Biochemist: The target is a DUF7739 domain-containing protein from Streptomyces.

Target sequence: MGWSISHGGTCHGYSYSGVDELVHRCSGILTRRDLDRVKKVMRPGSGDAFKVKPKQAREVGEALVLAAGYLPPEWGDMARQIGQSALRAASANEPWMWS

Starting binder: SKKEKEEYNKKLQELAKQLPGQMWEIAELAKKDPKKFLEAIKKGTKIAIEIAALIAKGPDGNPELVKVAKIILSNFKNLVEKVLNN

Backbone model:
Amino acid sequence: MGWSISHGGTCHGYSYSGVDELVHRCSGILTRRDLDRVKKVMRPGSGDAFKVKPKQAREVGEALVLAAGYLPPEWGDMARQIGQSALRAASANEPWMWS
Amino acid sequence: SKKEKEEYNKKLQELAKQLPGQMWEIAELAKKDPKKFLEAIKKGTKIAIEIAALIAKGPDGNPELVKVAKIILSNFKNLVEKVLNN
């Protein structure tokens, strides 16, 4: 079971455990404030679909892209992909979708 | 010098990319594998000492890299303090 993360028509799928592990791997790289921002969106368990407002998406996207530079390649690629999806939604001033 | 700045940034970047992995292992292995847990602390501490030495030594690093390296170092210290006090 997993999240489908999208903006516009572009969609990426990730397992719940993969999202959880990514957040844990980011925890050593981020300030407490940025980690809290990431944790509010990147929830580890199953949950109802939700939308992320553009400002919040920008905050999370910037944190994930920063973290990507200090992660092993596979996790860095995941962080960058998710973060860039968030930043695209923020730049378009449109909701970032998790379902 | 330009060469010294480039080598400083390269070395700091390499260390800063390694330490979060040791932190993740410490956090994930605390209850599961005492030998790997202790090895992760030992390796992480060596890396942290090298990062601290680079930060203390030199003014010429990329400011953003130095800022992130300081955050990573602080997070490592807090993690080790937490796990060793439990």
């Amino acid at each position: 079971m997993g999240w489908s993360i999208s903006h516009g028509g572009t969609c990426h799928g990730y397992s719940y455990s993969g999202v959880d592990e990514l957040v844990h791997r980011c925890s050593g790289i981020l300030t407490r404030r940025d980690l809290d921002r990431v944790k509010k969106v990147m929830r580890p368990g199953s949950g109802d679909a939700f939308k992320v407002k553009p400002k919040q998406a920008r905050e999370v996207g910037e944190a994930l892209v920063l973290a990507a530079g200090y992660l092993p390649p596979e996790w860095g690629d995941m962080a960058r992909q998710i973060g860039q999806s968030a930043l695209r939604a923020a730049s378009a001033n449109e909701p970032w979708m998790w379902s | 010098s330009k060469k010294e700045k480039e080598e400083y940034n390269k070395k700091l970047q390499e260390l800063a990319k390694q330490l979060p992995g040791q932190m993740w292992e410490i956090a994930e292995l605390a209850k599961k594998d005492p030998k790997k847990f202790l090895e992760a602390i030992k390796k992480g501490t060596k890396i942290a000492i090298e990062i601290a030495a680079l930060i203390a030594k030199g003014p010429d690093g990329n400011p953003e890299l130095v800022k992130v390296a300081k955050i990573i170092l602080s997070n490592f210290k807090n993690l080790v303090e937490k796990v060793l006090n439990n």

Structural biologist: Every structure and binding effect we discuss is computed rather than measured.

Biochemist: What does K17->E + E28->D do to the binder?

Structural biologist: It is predicted to weaken binding greatly. Both sit in the binder's first helix. Position 17 rests against target Y70 as either lysine or glutamate, and neither acid at 28 makes a steady contact. Negative charge may be unwelcome beside that ring, but the contacts themselves don't explain the loss.

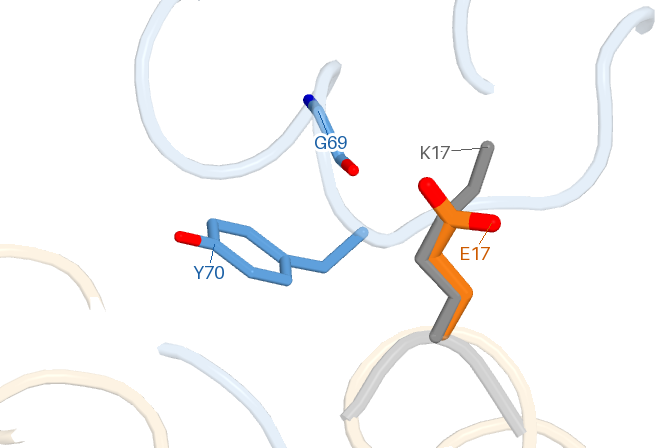
K17->E beside target G69 and Y70, with the old side chain gray, the new one orange and the target's residues blue. Here and below, any dashes link polar atoms that lie close in one sampled model; only those that persist from model to model count as bonds in the text.

Biochemist: And E28->I + I72->F?

Structural biologist: The modelled interface deteriorates. Position 28 still has no steady partner. In the third helix, I72 lies against target Y70, and phenylalanine keeps that contact while adding target I29. However, binder A16 and L65 lose Y70, and binder V68 loses target L66. The larger ring may gain its contact at its neighbours' expense.

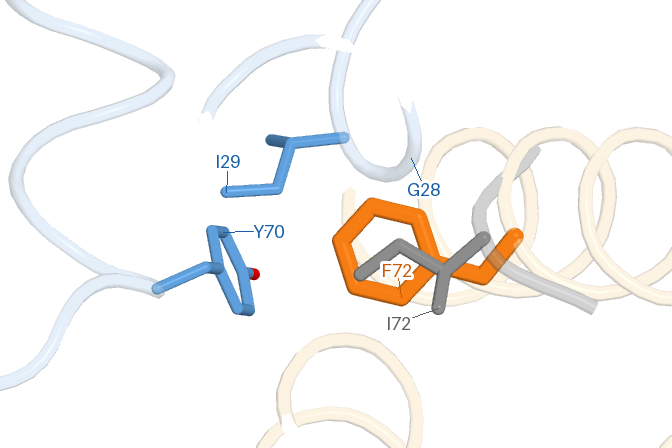
I72->F with target G28, I29 and Y70.

Biochemist: How does Q13->V + N75->S fare?

Structural biologist: This mutant is expected to be a much weaker binder, with no reliable placement on the target. Binder Q13, in the first helix, only grazes target G69 and Y70. Binder N75, in the third, hydrogen-bonds to the backbone of target G28 and L30. Serine may be too short to do the same, though either replacement could be responsible.

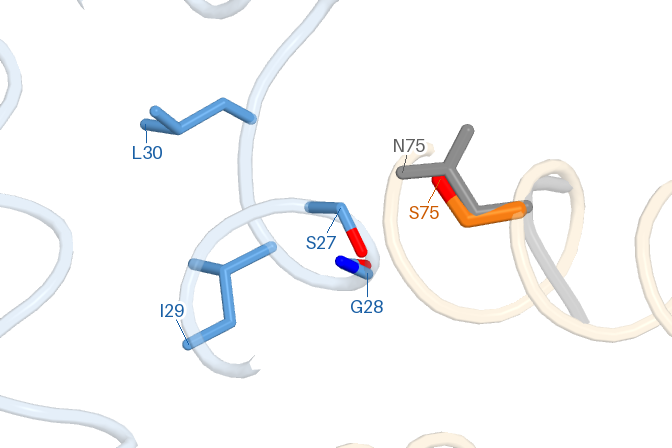
N75->S overlaid on the earlier pose, with target S27, G28, I29 and L30.

Biochemist: What about A16->F + I72->S?

Structural biologist: Predicted binding weakens sharply, and the docking becomes uncertain. Binder A16 and I72 touch target Y70 from different helices. Phenylalanine could crowd the ring from one side, while serine would withdraw hydrophobic surface from the other.

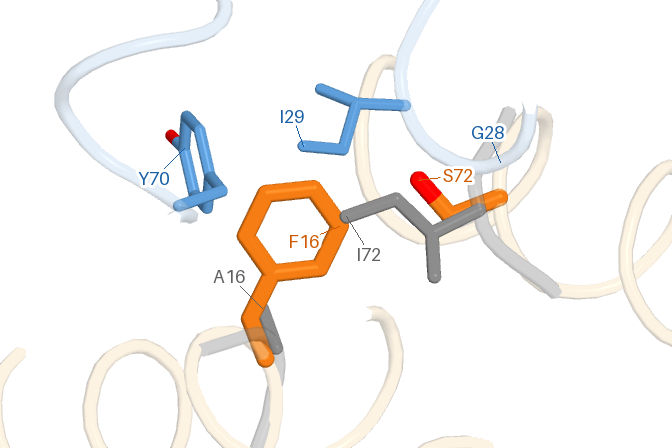
A16->F and I72->S superimposed on the earlier pose, near target G28, I29 and Y70.

Biochemist: Suppose we take Q13->F + P20->M.

Structural biologist: The modelled interface deteriorates badly, leaving no trustworthy arrangement to inspect. In the running best, P20 of the first helix sits against target I29, and Q13 skims the target's surface. Both replacements add bulk, so lack of room is a plausible cause at either site.

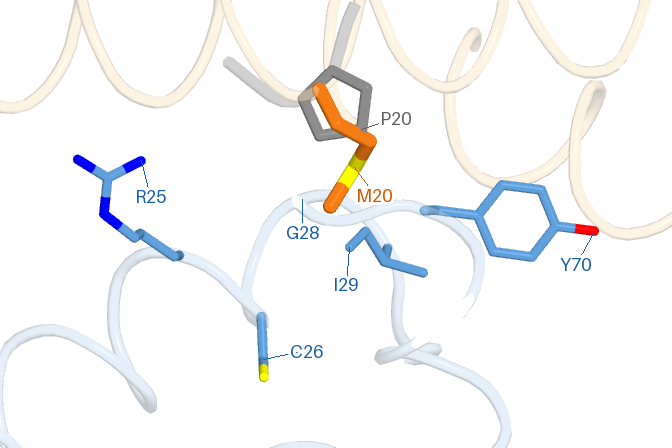
P20->M laid onto the earlier pose, with target R25, G28, I29 and Y70.

Biochemist: What happens with L65->F + N75->W?

Structural biologist: A large loss of binding is predicted, and the complex is poorly defined. L65, in the third helix, normally leans on target Y70, where a rigid phenylalanine may fit less easily. Tryptophan at 75 discards the small amide that bonds to the target's backbone, probably a costly trade.

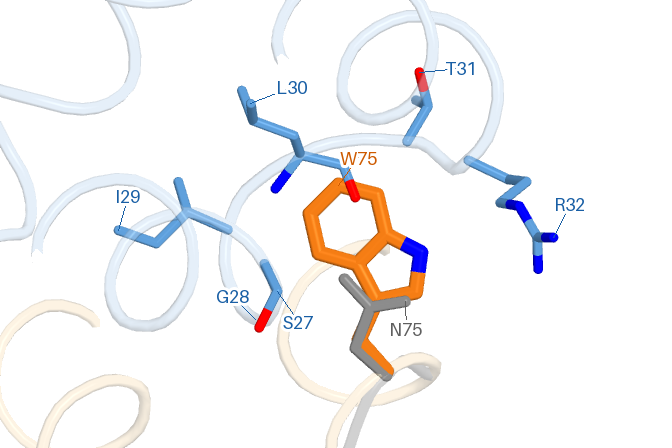
N75->W placed on the earlier pose, among target G28, I29, L30 and T31.

Biochemist: Where does V68->I + I72->H leave us?

Structural biologist: With a far weaker expected binder, whose position is unresolved. V68, also in the third helix, nestles against target L66 and Y70, and I72 shares that tyrosine. An extra carbon at 68 or a polar ring at 72 could each disturb this hydrophobic cluster.

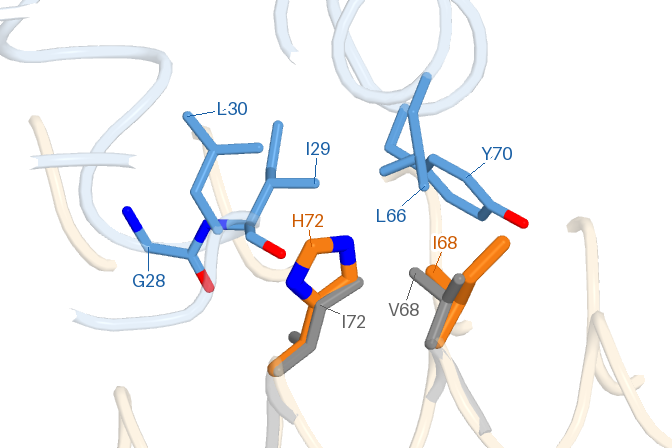
V68->I and I72->H overlaid on the earlier pose, with target I29, L30, L66 and Y70.

Biochemist: How about Q13->N + N75->Y?

Structural biologist: These are predicted to weaken binding severely, with no dependable binding mode. Asparagine shortens the side chain near target G69, and tyrosine replaces the amide that holds target G28 and L30. Every mutant so far that loses N75 does poorly, suggesting those hydrogen bonds matter, although each carries a second replacement.

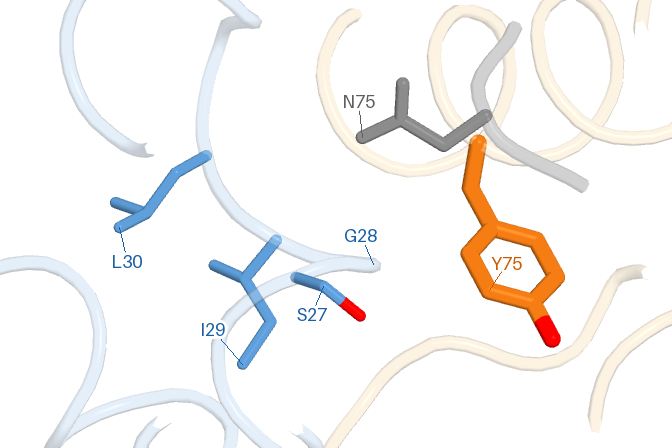
N75->Y superimposed on the earlier pose, beside target S27, G28, I29 and L30.

Biochemist: What is the result of E28->Y + I71->R?

Structural biologist: The modelled interface deteriorates markedly. Binder Y28 finds no steady partner. I71, in the third helix, lies on the target's loop residues L30 and T31. Arginine keeps T31 and hydrogen-bonds to the backbone of target I29, but gives up L30, while binder N75 loses its own bond to L30. The long, charged side chain seems to unsettle more than its new bond repays.

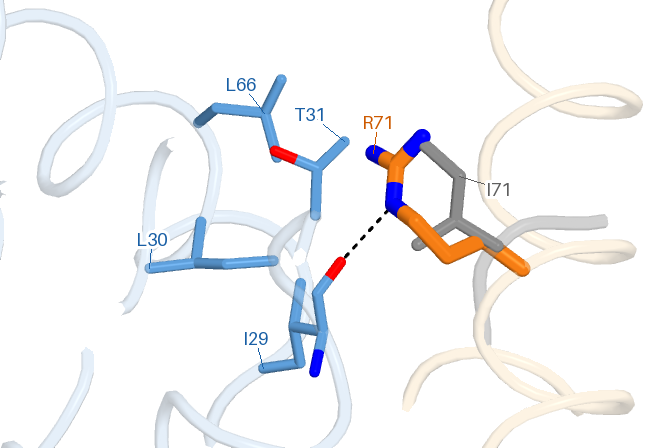
I71->R with target I29, L30, T31 and L66.

Biochemist: And if the pair is E28->Y + I72->L?

Structural biologist: It is expected to bind much more weakly, and its placement is doubtful. Leucine is about as hydrophobic as isoleucine but branches differently, so shape may matter against target Y70. Yet binder E28, despite lacking steady contacts, has now been replaced in several weaker mutants, so I can't blame leucine alone.

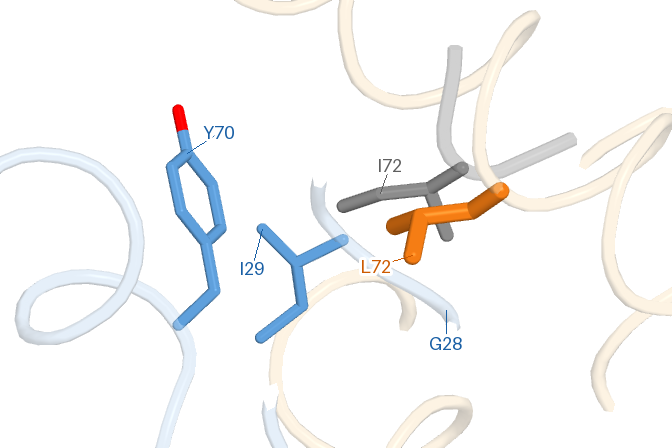
I72->L near target G28, I29 and Y70.

Biochemist: What do you see for A16->D + K17->A?

Structural biologist: Predicted binding falls steeply, and no convincing complex emerges. Both original binder residues touch target Y70. Aspartate would press a charge against the aromatic ring, possibly at the cost of shedding water, while alanine shortens the neighbouring side chain. This mutant doesn't separate those effects.

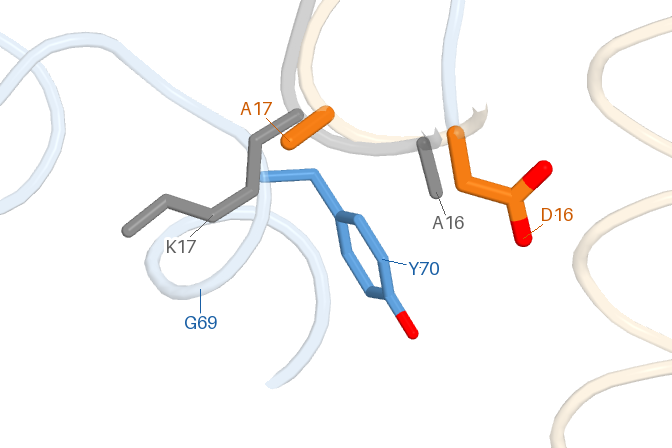
A16->D and K17->A beside target G69 and Y70.

Biochemist: How does P20->A + I71->T fare?

Structural biologist: It is predicted to strengthen binding, so it becomes the running best. Binder A20 still meets target I29, and T71 still lies on target L30 and T31. Binder Q13 now settles against target Y70, while I72 loosens from it. Alanine restores a backbone NH that proline lacks, which may steady the first helix. Threonine keeps isoleucine's branching in a smaller, more polar form that may suit the loop. Either could supply the gain.

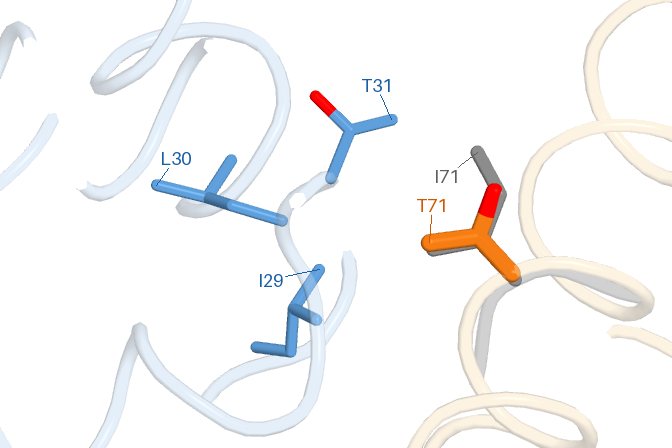
I71->T against target I29, L30 and T31.

Biochemist: From there, what about T71->F + I72->W?

Structural biologist: The modelled interface deteriorates drastically, and the binder's location becomes unclear. In the running best, T71 lies on the target's loop and I72 lightly brushes target G28, I29 and Y70. Light contact need not mean spare room, and two adjacent aromatics may simply hold the third helix away.

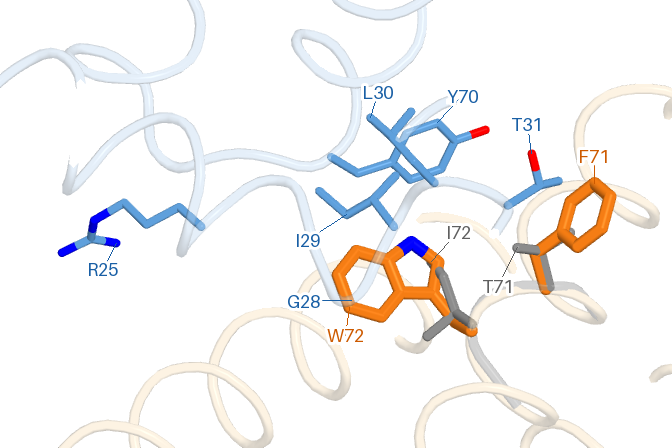
T71->F and I72->W laid onto the earlier pose, with target G28, I29, L30, T31 and Y70.

Biochemist: What does W24->F + A27->S do?

Structural biologist: This is expected to be a stronger binder, and it takes over as the running best, retaining A20 and T71. In the first helix, phenylalanine covers the same helical patch as tryptophan: target E21, H24 and R25. Binder A27 has no steady contact, whereas serine just reaches target H24. The smaller ring may sit more comfortably, or the hydroxyl may help, but neither is isolated.

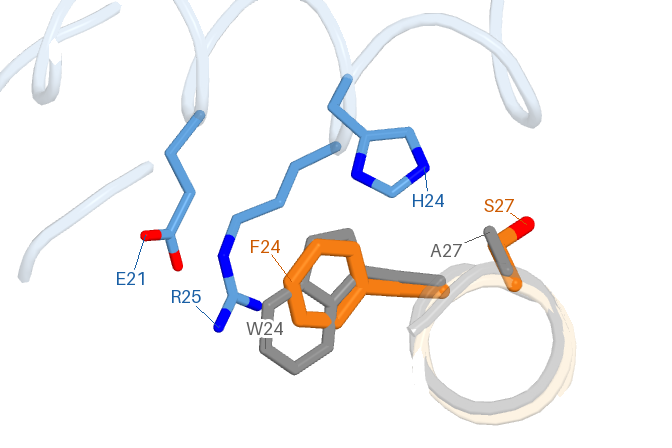
W24->F and A27->S with target E21, H24 and R25.

Biochemist: And K17->A + L65->I?

Structural biologist: Predicted binding is essentially unchanged, and the running best stays. Binder A17 still contacts target Y70, I65 makes only glancing contact with it, and binder E64 picks up target L66. Lysine's charge therefore looks dispensable here. That points toward aspartate as the trouble in A16->D + K17->A, though the surrounding sequence differs.

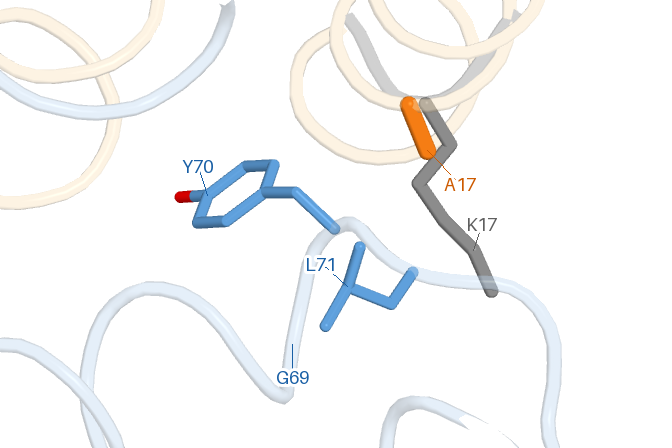
K17->A near target G69, Y70 and L71.

Biochemist: What happens with E25->I + E50->Q?

Structural biologist: The pair is predicted to weaken binding greatly, with no credible docking. Neither binder E25, in the first helix, nor E50, in the second, touches the target steadily, so contacts offer no explanation. Removing two negative charges might affect the binder's fold or its overall electrostatics.

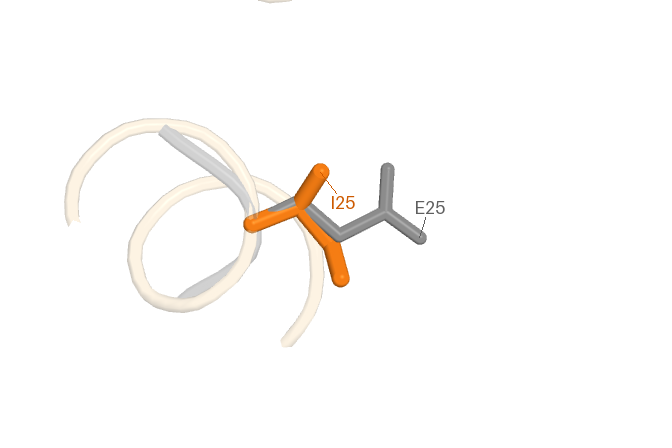
E25->I overlaid on the earlier pose, with no target residue close enough to draw.

Biochemist: Which design comes out best overall?

Structural biologist: The one carrying P20->A + W24->F + A27->S + I71->T. It is expected to be a stronger binder than the start, and its interface is modelled with confidence.

Its sequence: SKKEKEEYNKKLQELAKQLAGQMFEISELAKKDPKKFLEAIKKGTKIAIEIAALIAKGPDGNPELVKVAKTILSNFKNLVEKVLNN

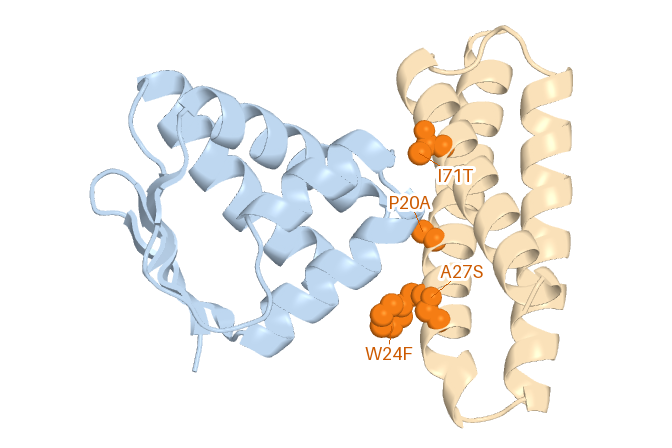
The whole final complex, with the target pale blue, the binder pale orange and side chains that differ from the start as orange spheres.

Biochemist: So what does this target want from a binder?

Structural biologist: The predictions favor two helices enclosing target Y70 with modestly sized side chains. Binder Q13, A16 and K17 approach from the first helix, with Q13 also hydrogen-bonding to the backbone of target G69. L65, V68 and I72 approach from the third, with V68 reaching target L66 and I72 back against both Y70 and I29. Keep 16 small and 68 and 72 branched and hydrophobic. Positions 17 and 65 appear more forgiving.

Along the rest of the site, they favor a small A20 against target I29, M23 over target G28, and an aromatic F24 on target E21, H24 and R25, with S27 nearby. At the loop, they favor a compact T71 on target L30 and T31, and the N75 amide bonded to the backbone of target G28 and L30.

They argue against acids at binder 16 and 17, bulky residues at 71 and 72, and replacing N75, and they urge care with binder E25, E28 and E50 despite their lack of steady contacts. Because the replacements come in pairs, each single-position preference remains an inference.